# Editing a nanobody against a DUF1841 family protein

The target is a DUF1841 family protein from Nitrospinota, possibly a single domain of it.

Target sequence: MDFDKESQQRILRVAADKNEGRPTEELDERIARVLELHPEFDSIWEEGDMASIPREINGMIVNPFVHTVLHVIIDRQLQVGDPDYIAAAHTRLTEQGMDSHEALHAIIAIYANLHFAGTRKSTQFDSLDYETQVNSLAYKTE

Starting nanobody, numbered sequentially along the chain: QVQLVESGGGLVQAGGSLRLSCAASGSIDDYQIFGWYRQAPGKQRELVAAINYKGNTLYADSVKGRFTLSRDNAKNTVYLQMNSLKPEDTAVYYCNVSYWTSYWGQGTQVTVSS

Predicted starting complex, target first:
């Protein structure tokens, strides 16, 4: 799933259909599950294109479309097992006592920072830095 | 790549008015939304107002009826007219341009004295 207008419209459609039964397409079902994790977005989807405005949600400035796409990207990395250190990190964090959704957000934050820094500078995604930062994640460790 | 230049901040008496400007340069698309955010000391940054290319606006409840956001698409510039200013409007005001990638200005101080 890409950061583009088609993805934005797809998310809006899934959000609009939320109460009409489970989506049949695999990608749409993934989006629907992400929306279920983020009920604080429910009223925002009614704003259409204005839903992309970054706003304070749970103490953070968040673009709901960007956040949804990031969840889908990390969820696919976990499903495929590639990169393998993503599943390892999620397991490690949850075994250390971190909530599963919070563990996803920790990984998402690293991915998002690297992706958008590269986009702003027109550089490629730094996979080595991604691995290094993900492997450095810890919860309640000493 | 987008650069944002804010202007128009300053010190004003309660009940007064200020007009903030934000000029964007670089790669600007029709999808991008201009927004004004503010952050007071010890508080989190909050949305004040936003406007899309078509001129559709969104306002925080705390500023509705007092603030007006407008956009000049030819200049890629947005203007925030702030009327009936209150001491609680005191903050650093940040311009934002967003679609998938988000770009922020450096901020302009607005201080409303009682």

Every structure and binding effect described here, however plausible, is a computed prediction and has not been measured.

## CDR1 and its partner loops

Round 1 tries Y31→L + Y99→F, which ranks worse than the starting design, our first reference. The binder's Y31 in CDR1 and Y99 in CDR3 both rest against K5 on a target helix. The edits remove an aromatic ring from one and a hydroxyl from the other, but the variant cannot be placed reliably on the target, so neither edit can be singled out.

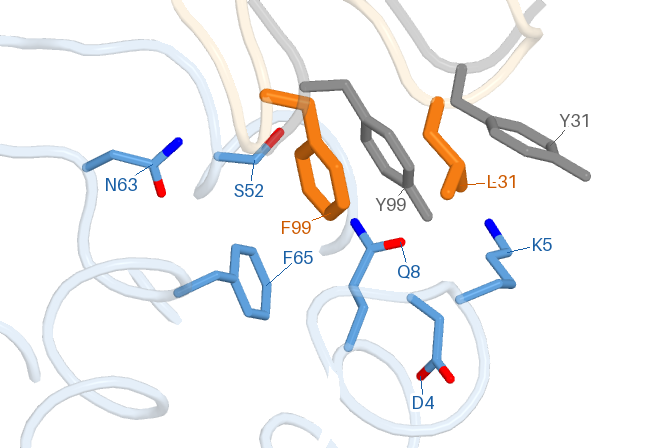
Y99→F and Y31→L near target K5, Q8 and N63, with old side chains gray, new ones orange and target residues blue. Dashes in these pictures mark polar contacts in a single prediction; the text counts only contacts that most of the models share.

In round 2, Y31→W + A50→Y + N52→V is predicted to diminish binding greatly. In the reference, the binder's Y31 meets target K5, while A50 and N52 in CDR2 lie against target I53 and M50. No dependable complex emerges. Crowding is one possible cause, since tyrosine needs far more room than alanine.

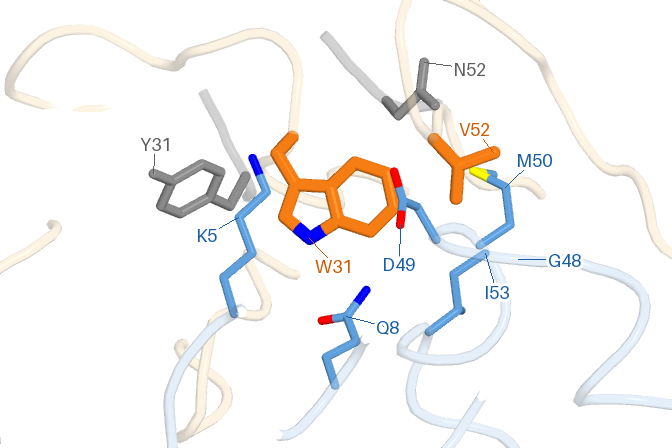
Y31→W and N52→V, overlaid on the earlier pose, near target K5, D49, M50 and I53.

Round 3, Y103→F, ranks about level with the reference and is not kept. Without its hydroxyl, this CDR3 ring no longer stays against target R120, while the binder's Y99 picks up target D4. Either the R120 contact is worth little or the new one offsets it.

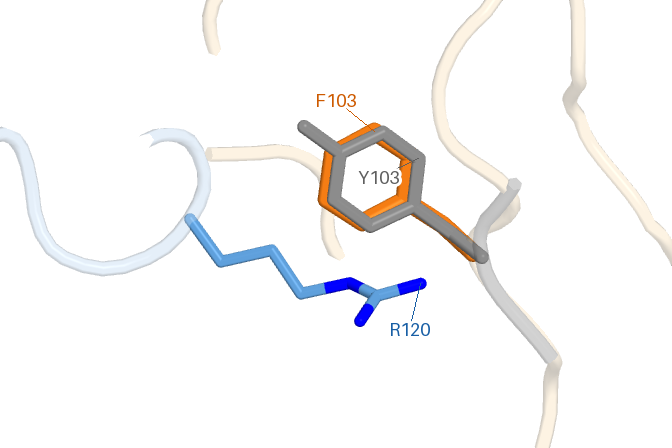
Y103→F beside target R120.

Round 4 makes D29→T, which outperforms in silico and becomes the reference. This CDR1 position has no lasting contact with the target before or after. Over in CDR3, however, W100 gains a hydrogen bond to the backbone of target F3, and T101 reaches target T119. The effect seems indirect, perhaps through loop shape or the removal of a negative charge.

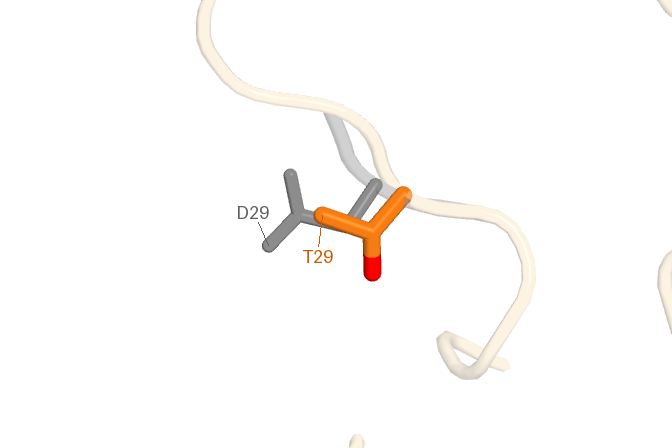
D29→T, with no target residue near enough to draw.

Round 5 combines Y31→W + T57→I + Y103→W and is far inferior by the score. In the reference, the binder's Y31 hydrogen-bonds to target K5, T57 in CDR2 grazes target M50, and Y103 leans on target R120. Tryptophan lacks the hydroxyl that could accept a bond from lysine, but without a trustworthy pose this is only a candidate explanation.

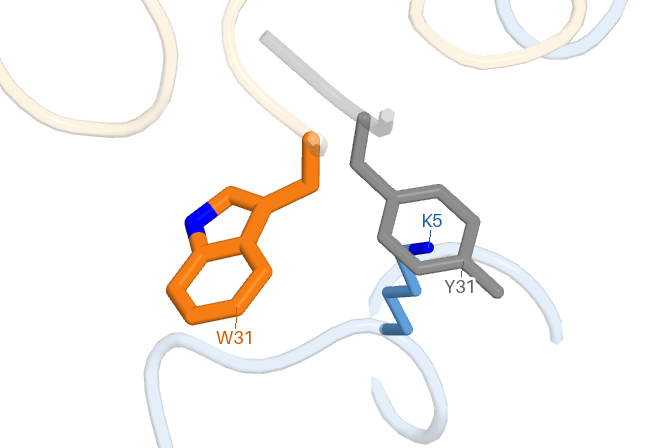
Y31→W beside target K5.

## The CDR2 and CDR3 contact surfaces

In round 6, T57→S + N96→F + W100→Y ranks much worse. The binder's T57 and N96 only brush target M50 and P54, whereas W100 in CDR3 covers a largely hydrophobic patch including target F3, F65, V66 and V69. The variant finds no convincing placement. A changed fit on that patch could be responsible, as could the added bulk at binder position 96.

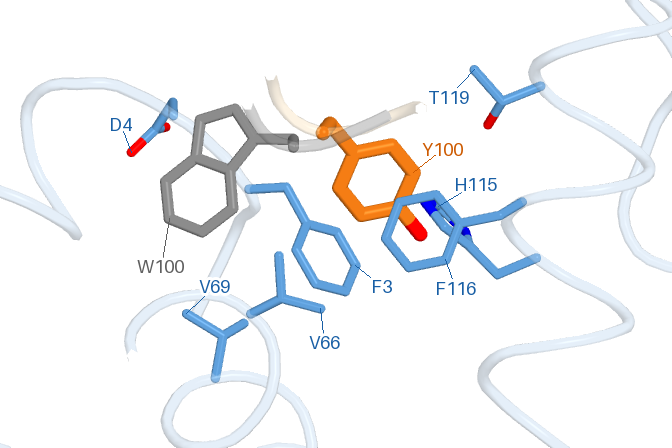
W100→Y, overlaid on the earlier pose, near target F3, V66, V69 and F116.

Round 7 brings Y31→D + N56→R + Y99→F, which is expected to enhance affinity and becomes the reference. The binder's D31 replaces a hydrogen bond to target K5 with a salt bridge. In CDR2, where N56 only skimmed target M50, R56 lies along it and forms a salt bridge with target D49. The binder's K54 gives up its own bridge to D49, and its N52 gains a hydrogen bond there.

The binder's F99 loses tyrosine's hydrogen bond to target Q8 but sits against K5 and Q8, keeping its backbone bond to target N63. Matching charges plausibly help, although the edits share the credit. Y99→F also appeared in round 1, so its company evidently matters.

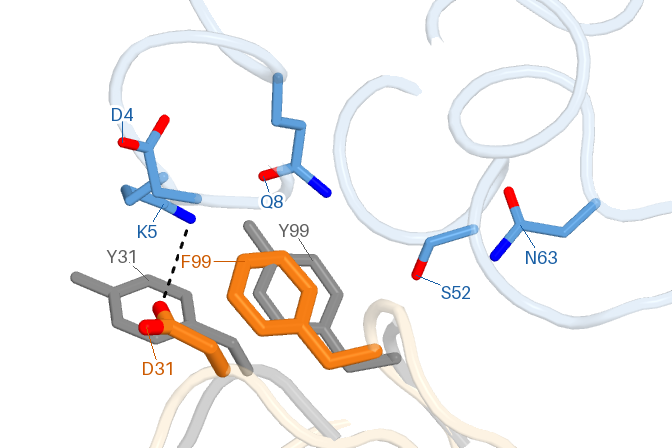
Y99→F and Y31→D near target D4, K5, Q8 and N63.

With D31→E + L58→N + S98→R, round 8 underperforms badly in silico and yields no reliable complex. Glutamate preserves the charge facing target K5, though with a longer reach. The other edits put polar groups against nonpolar surface: the binder's L58 in CDR2 covered target M50, and its small S98 in CDR3 sat against target P54. Either mismatch could be costly.

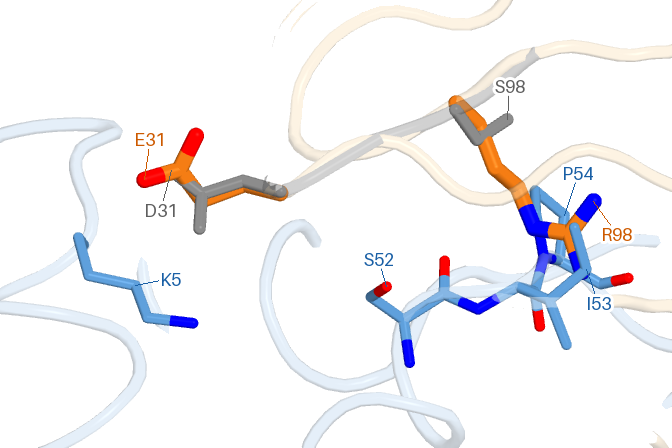
S98→R and D31→E, overlaid on the earlier pose, near target K5, I53 and P54.

Round 9, N96→R + Y103→K, is predicted to diminish binding sharply. The binder's N96 lay at the edge of target I53 and P54, and its Y103 against target R120. The new pose is uncertain, but arginine may be too large for the first site, and lysine could be repelled at the second.

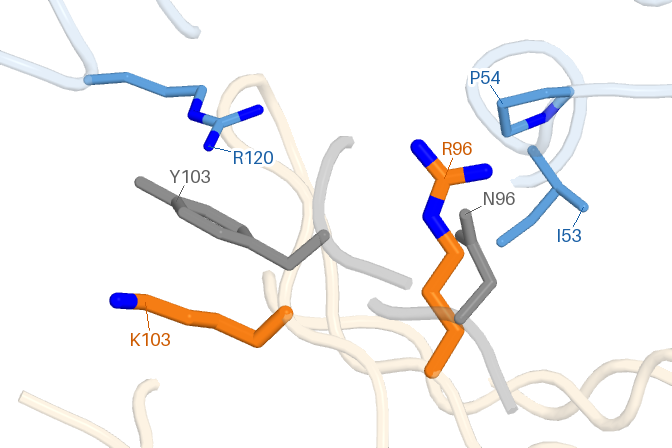
N96→R and Y103→K near target I53, P54 and R120.

G35→N + L58→Y + S102→A ranks far worse in round 10. The binder's G35, at the end of CDR1, was just within reach of target I53, its L58 covered target M50, and its S102 grazed target P54 and R120. No clear binding mode remains. Added bulk at binder position 35 or 58 may keep the surfaces apart.

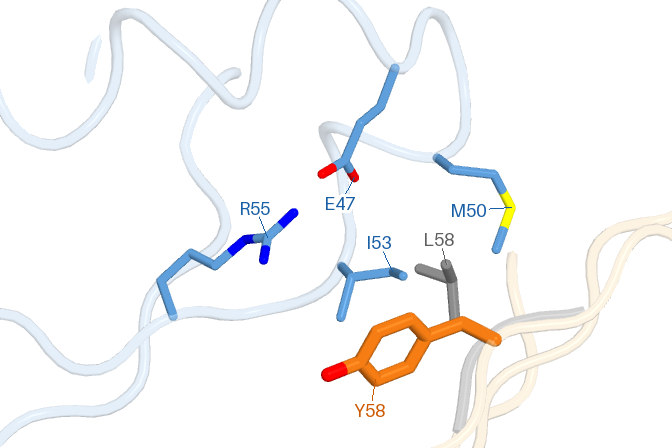
L58→Y near target E47, M50, I53 and R55.

## Binder positions 98 to 101

Round 11 tests S98→Y alone, and it is much inferior by the score. Serine touched target P54; tyrosine spreads over target S52, I53 and P54 and hydrogen-bonds to N63. Meanwhile the binder's framework Y37 stops packing against P54, R56 loses its salt bridge to target D49, and F99 leaves target Q8. The ring seems to win its contacts by displacing more useful ones, so judge an edit across the whole interface.

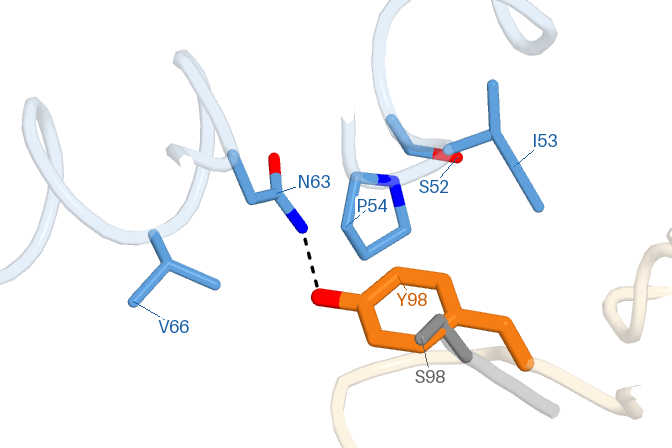
S98→Y near target S52, I53, P54 and N63.

In round 12, F99→E is expected to reduce affinity. The backbone bond to target N63 survives, as it needs no particular side chain, but the packing against target K5 and Q8 disappears. The binder's N52 also loses its bond to target D49. Glutamate forms no salt bridge with the nearby lysine, suggesting that this spot favors a ring's broad surface over a charge.

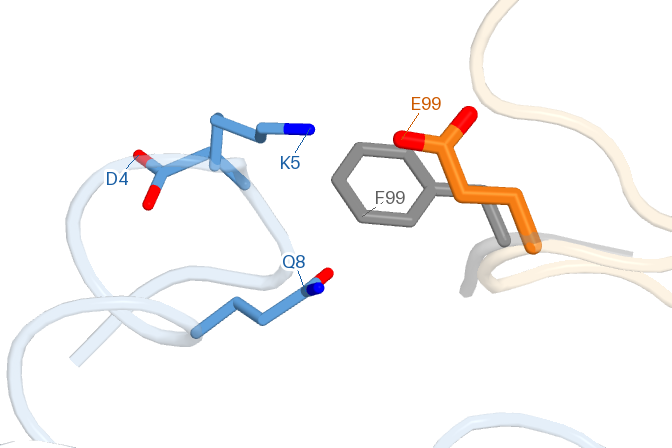
F99→E near target D4, K5 and Q8.

Round 13 pairs N52→T + F99→L and underperforms heavily in silico. The binder's T52 still touches target M50 but lacks asparagine's hydrogen bond to D49. Its L99 keeps the backbone bond to target N63 yet loses K5 and Q8, and its D31 also comes away from K5. Hydrophobicity alone may not be enough at position 99, though the two edits cannot be separated.

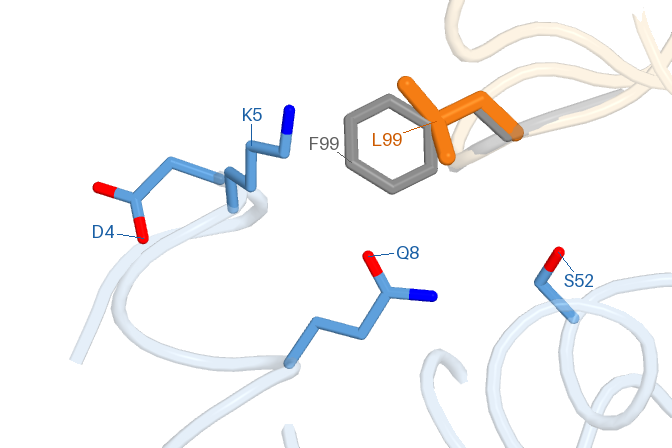
F99→L near target D4, K5, Q8 and S52.

In round 14, W100→Q + T101→R is predicted to boost binding and becomes the reference. The binder's Q100 gives up most of tryptophan's broad footprint, touching only target F3 and F116. Its R101 stays against F116, as threonine did, and trades contact with target R120 for a hydrogen bond to T119 on the same helix.

Elsewhere, the binder's I33 reaches target D49 and its L47 reaches target R55, while its D31 loses the salt bridge to target K5. The nanobody may have settled differently, but the contacts do not clearly explain the gain.

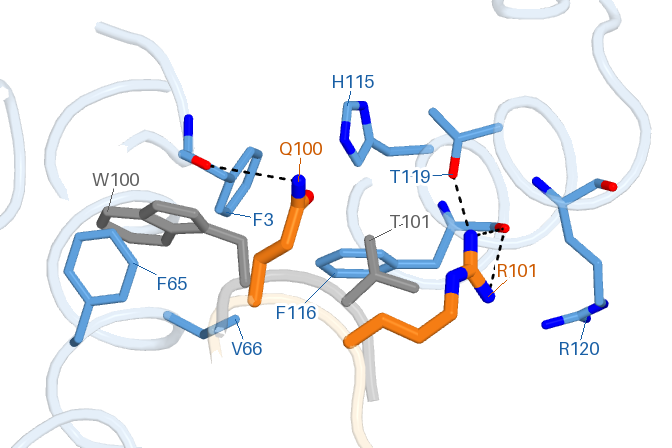
W100→Q and T101→R near target F3, F116, T119 and R120.

## Around target D49 and M50

Round 15, D31→F + N52→M + S98→D, ranks far worse. In the reference, the binder's D31 touches target K5, N52 hydrogen-bonds to target D49, and S98 lies against target I53. The variant has no dependable pose. Methionine cannot donate that hydrogen bond, and an aspartate buried beside isoleucine would probably be unfavorable.

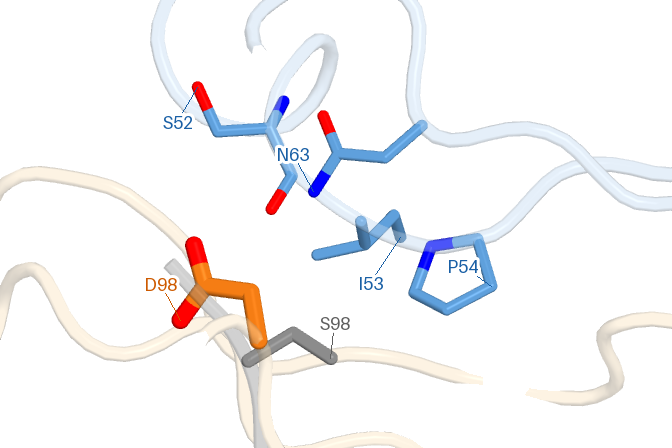
S98→D, overlaid on the earlier pose, near target S52, I53, P54 and N63.

Round 16 applies N52→M + R56→L + L58→R and is expected to reduce affinity greatly. The binder's N52 and R56 both held target D49, R56 also bonded to the backbone of target E47, and L58 covered E47 and M50. No convincing complex forms. The edits remove both polar partners of D49, and an arginine at binder position 58 apparently does not compensate.

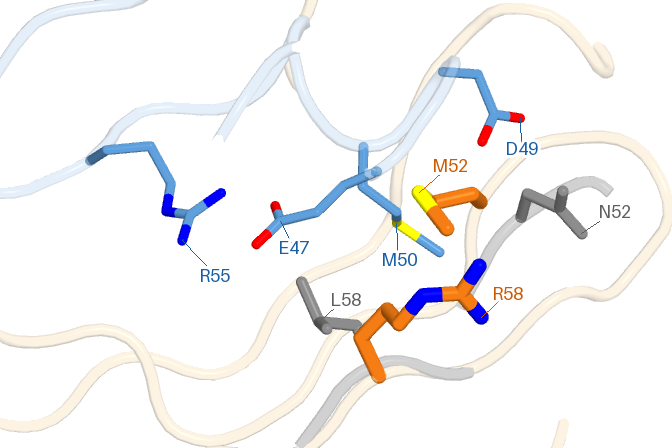
L58→R and N52→M, overlaid on the earlier pose, near target E47, D49, M50 and R55.

In round 17, N52→F + R101→H proves far inferior by the score. Phenylalanine cannot reproduce the bond from the binder's N52 to target D49, and histidine may be too short to reach target T119 as R101 did. Both explanations are tentative, because the variant cannot be positioned with confidence.

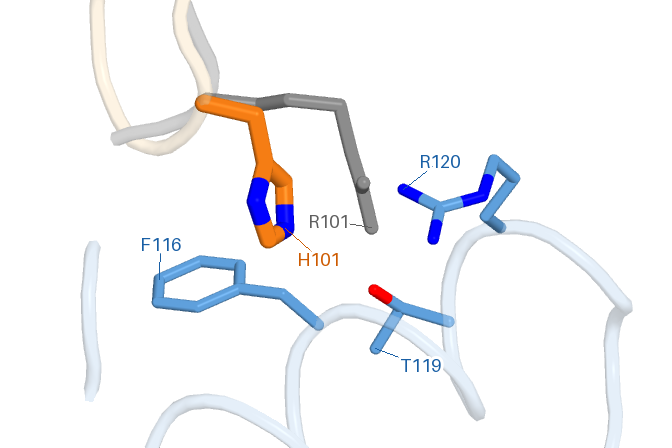
R101→H, overlaid on the earlier pose, near target F116, T119 and R120.

Round 18 tries K54→D + L58→I, which leaves predicted binding essentially unchanged and is not adopted. Binder position 54 in CDR2 makes no lasting target contact with either charge. The binder's I58 keeps target M50 but loses E47, and its N52 gains contact with M50 as its A50 loses it. A similarly sized hydrophobic side chain appears to do leucine's job.

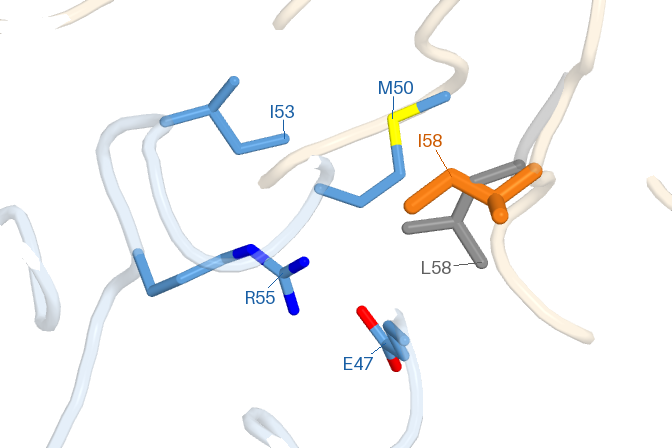
L58→I near target E47, M50, I53 and R55.

## The whole interface

The best design is the reference from round 14, carrying D29→T + Y31→D + N56→R + Y99→F + W100→Q + T101→R. It ranks far better than the start, and its modelled interface is confident.

Final sequence: QVQLVESGGGLVQAGGSLRLSCAASGSITDDQIFGWYRQAPGKQRELVAAINYKGRTLYADSVKGRFTLSRDNAKNTVYLQMNSLKPEDTAVYYCNVSFQRSYWGQGTQVTVSS

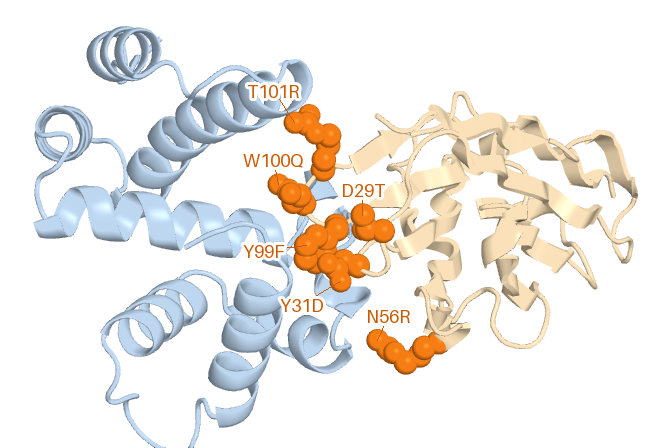
The final complex, with the target pale blue, the binder pale orange and the side chains that differ from the start as orange spheres.

At target D49 and M50, the predictions favor a hydrogen-bond donor at binder position 52, arginine at 56, and leucine or isoleucine at 58. Every variant that replaces N52 ranks far worse, though always alongside other edits.

At target K5 and Q8, they favor an aromatic ring at binder position 99, with aspartate at 31 beside it. Near target F3, F116 and T119, they prefer the binder's Q100 and R101, supported only as a pair. Threonine at binder position 29 is favored despite making no steady contact.

The binder's I33, Y37 and L47 hold the target loop at I53 and P54, where the predictions favor leaving a small residue at binder position 98. The clearest things to avoid are tyrosine at 98 and glutamate at 99, each unfavorable alone. Combined edits also caution against enlarging binder positions 35, 50 and 96, or stripping target D49 of its polar partners.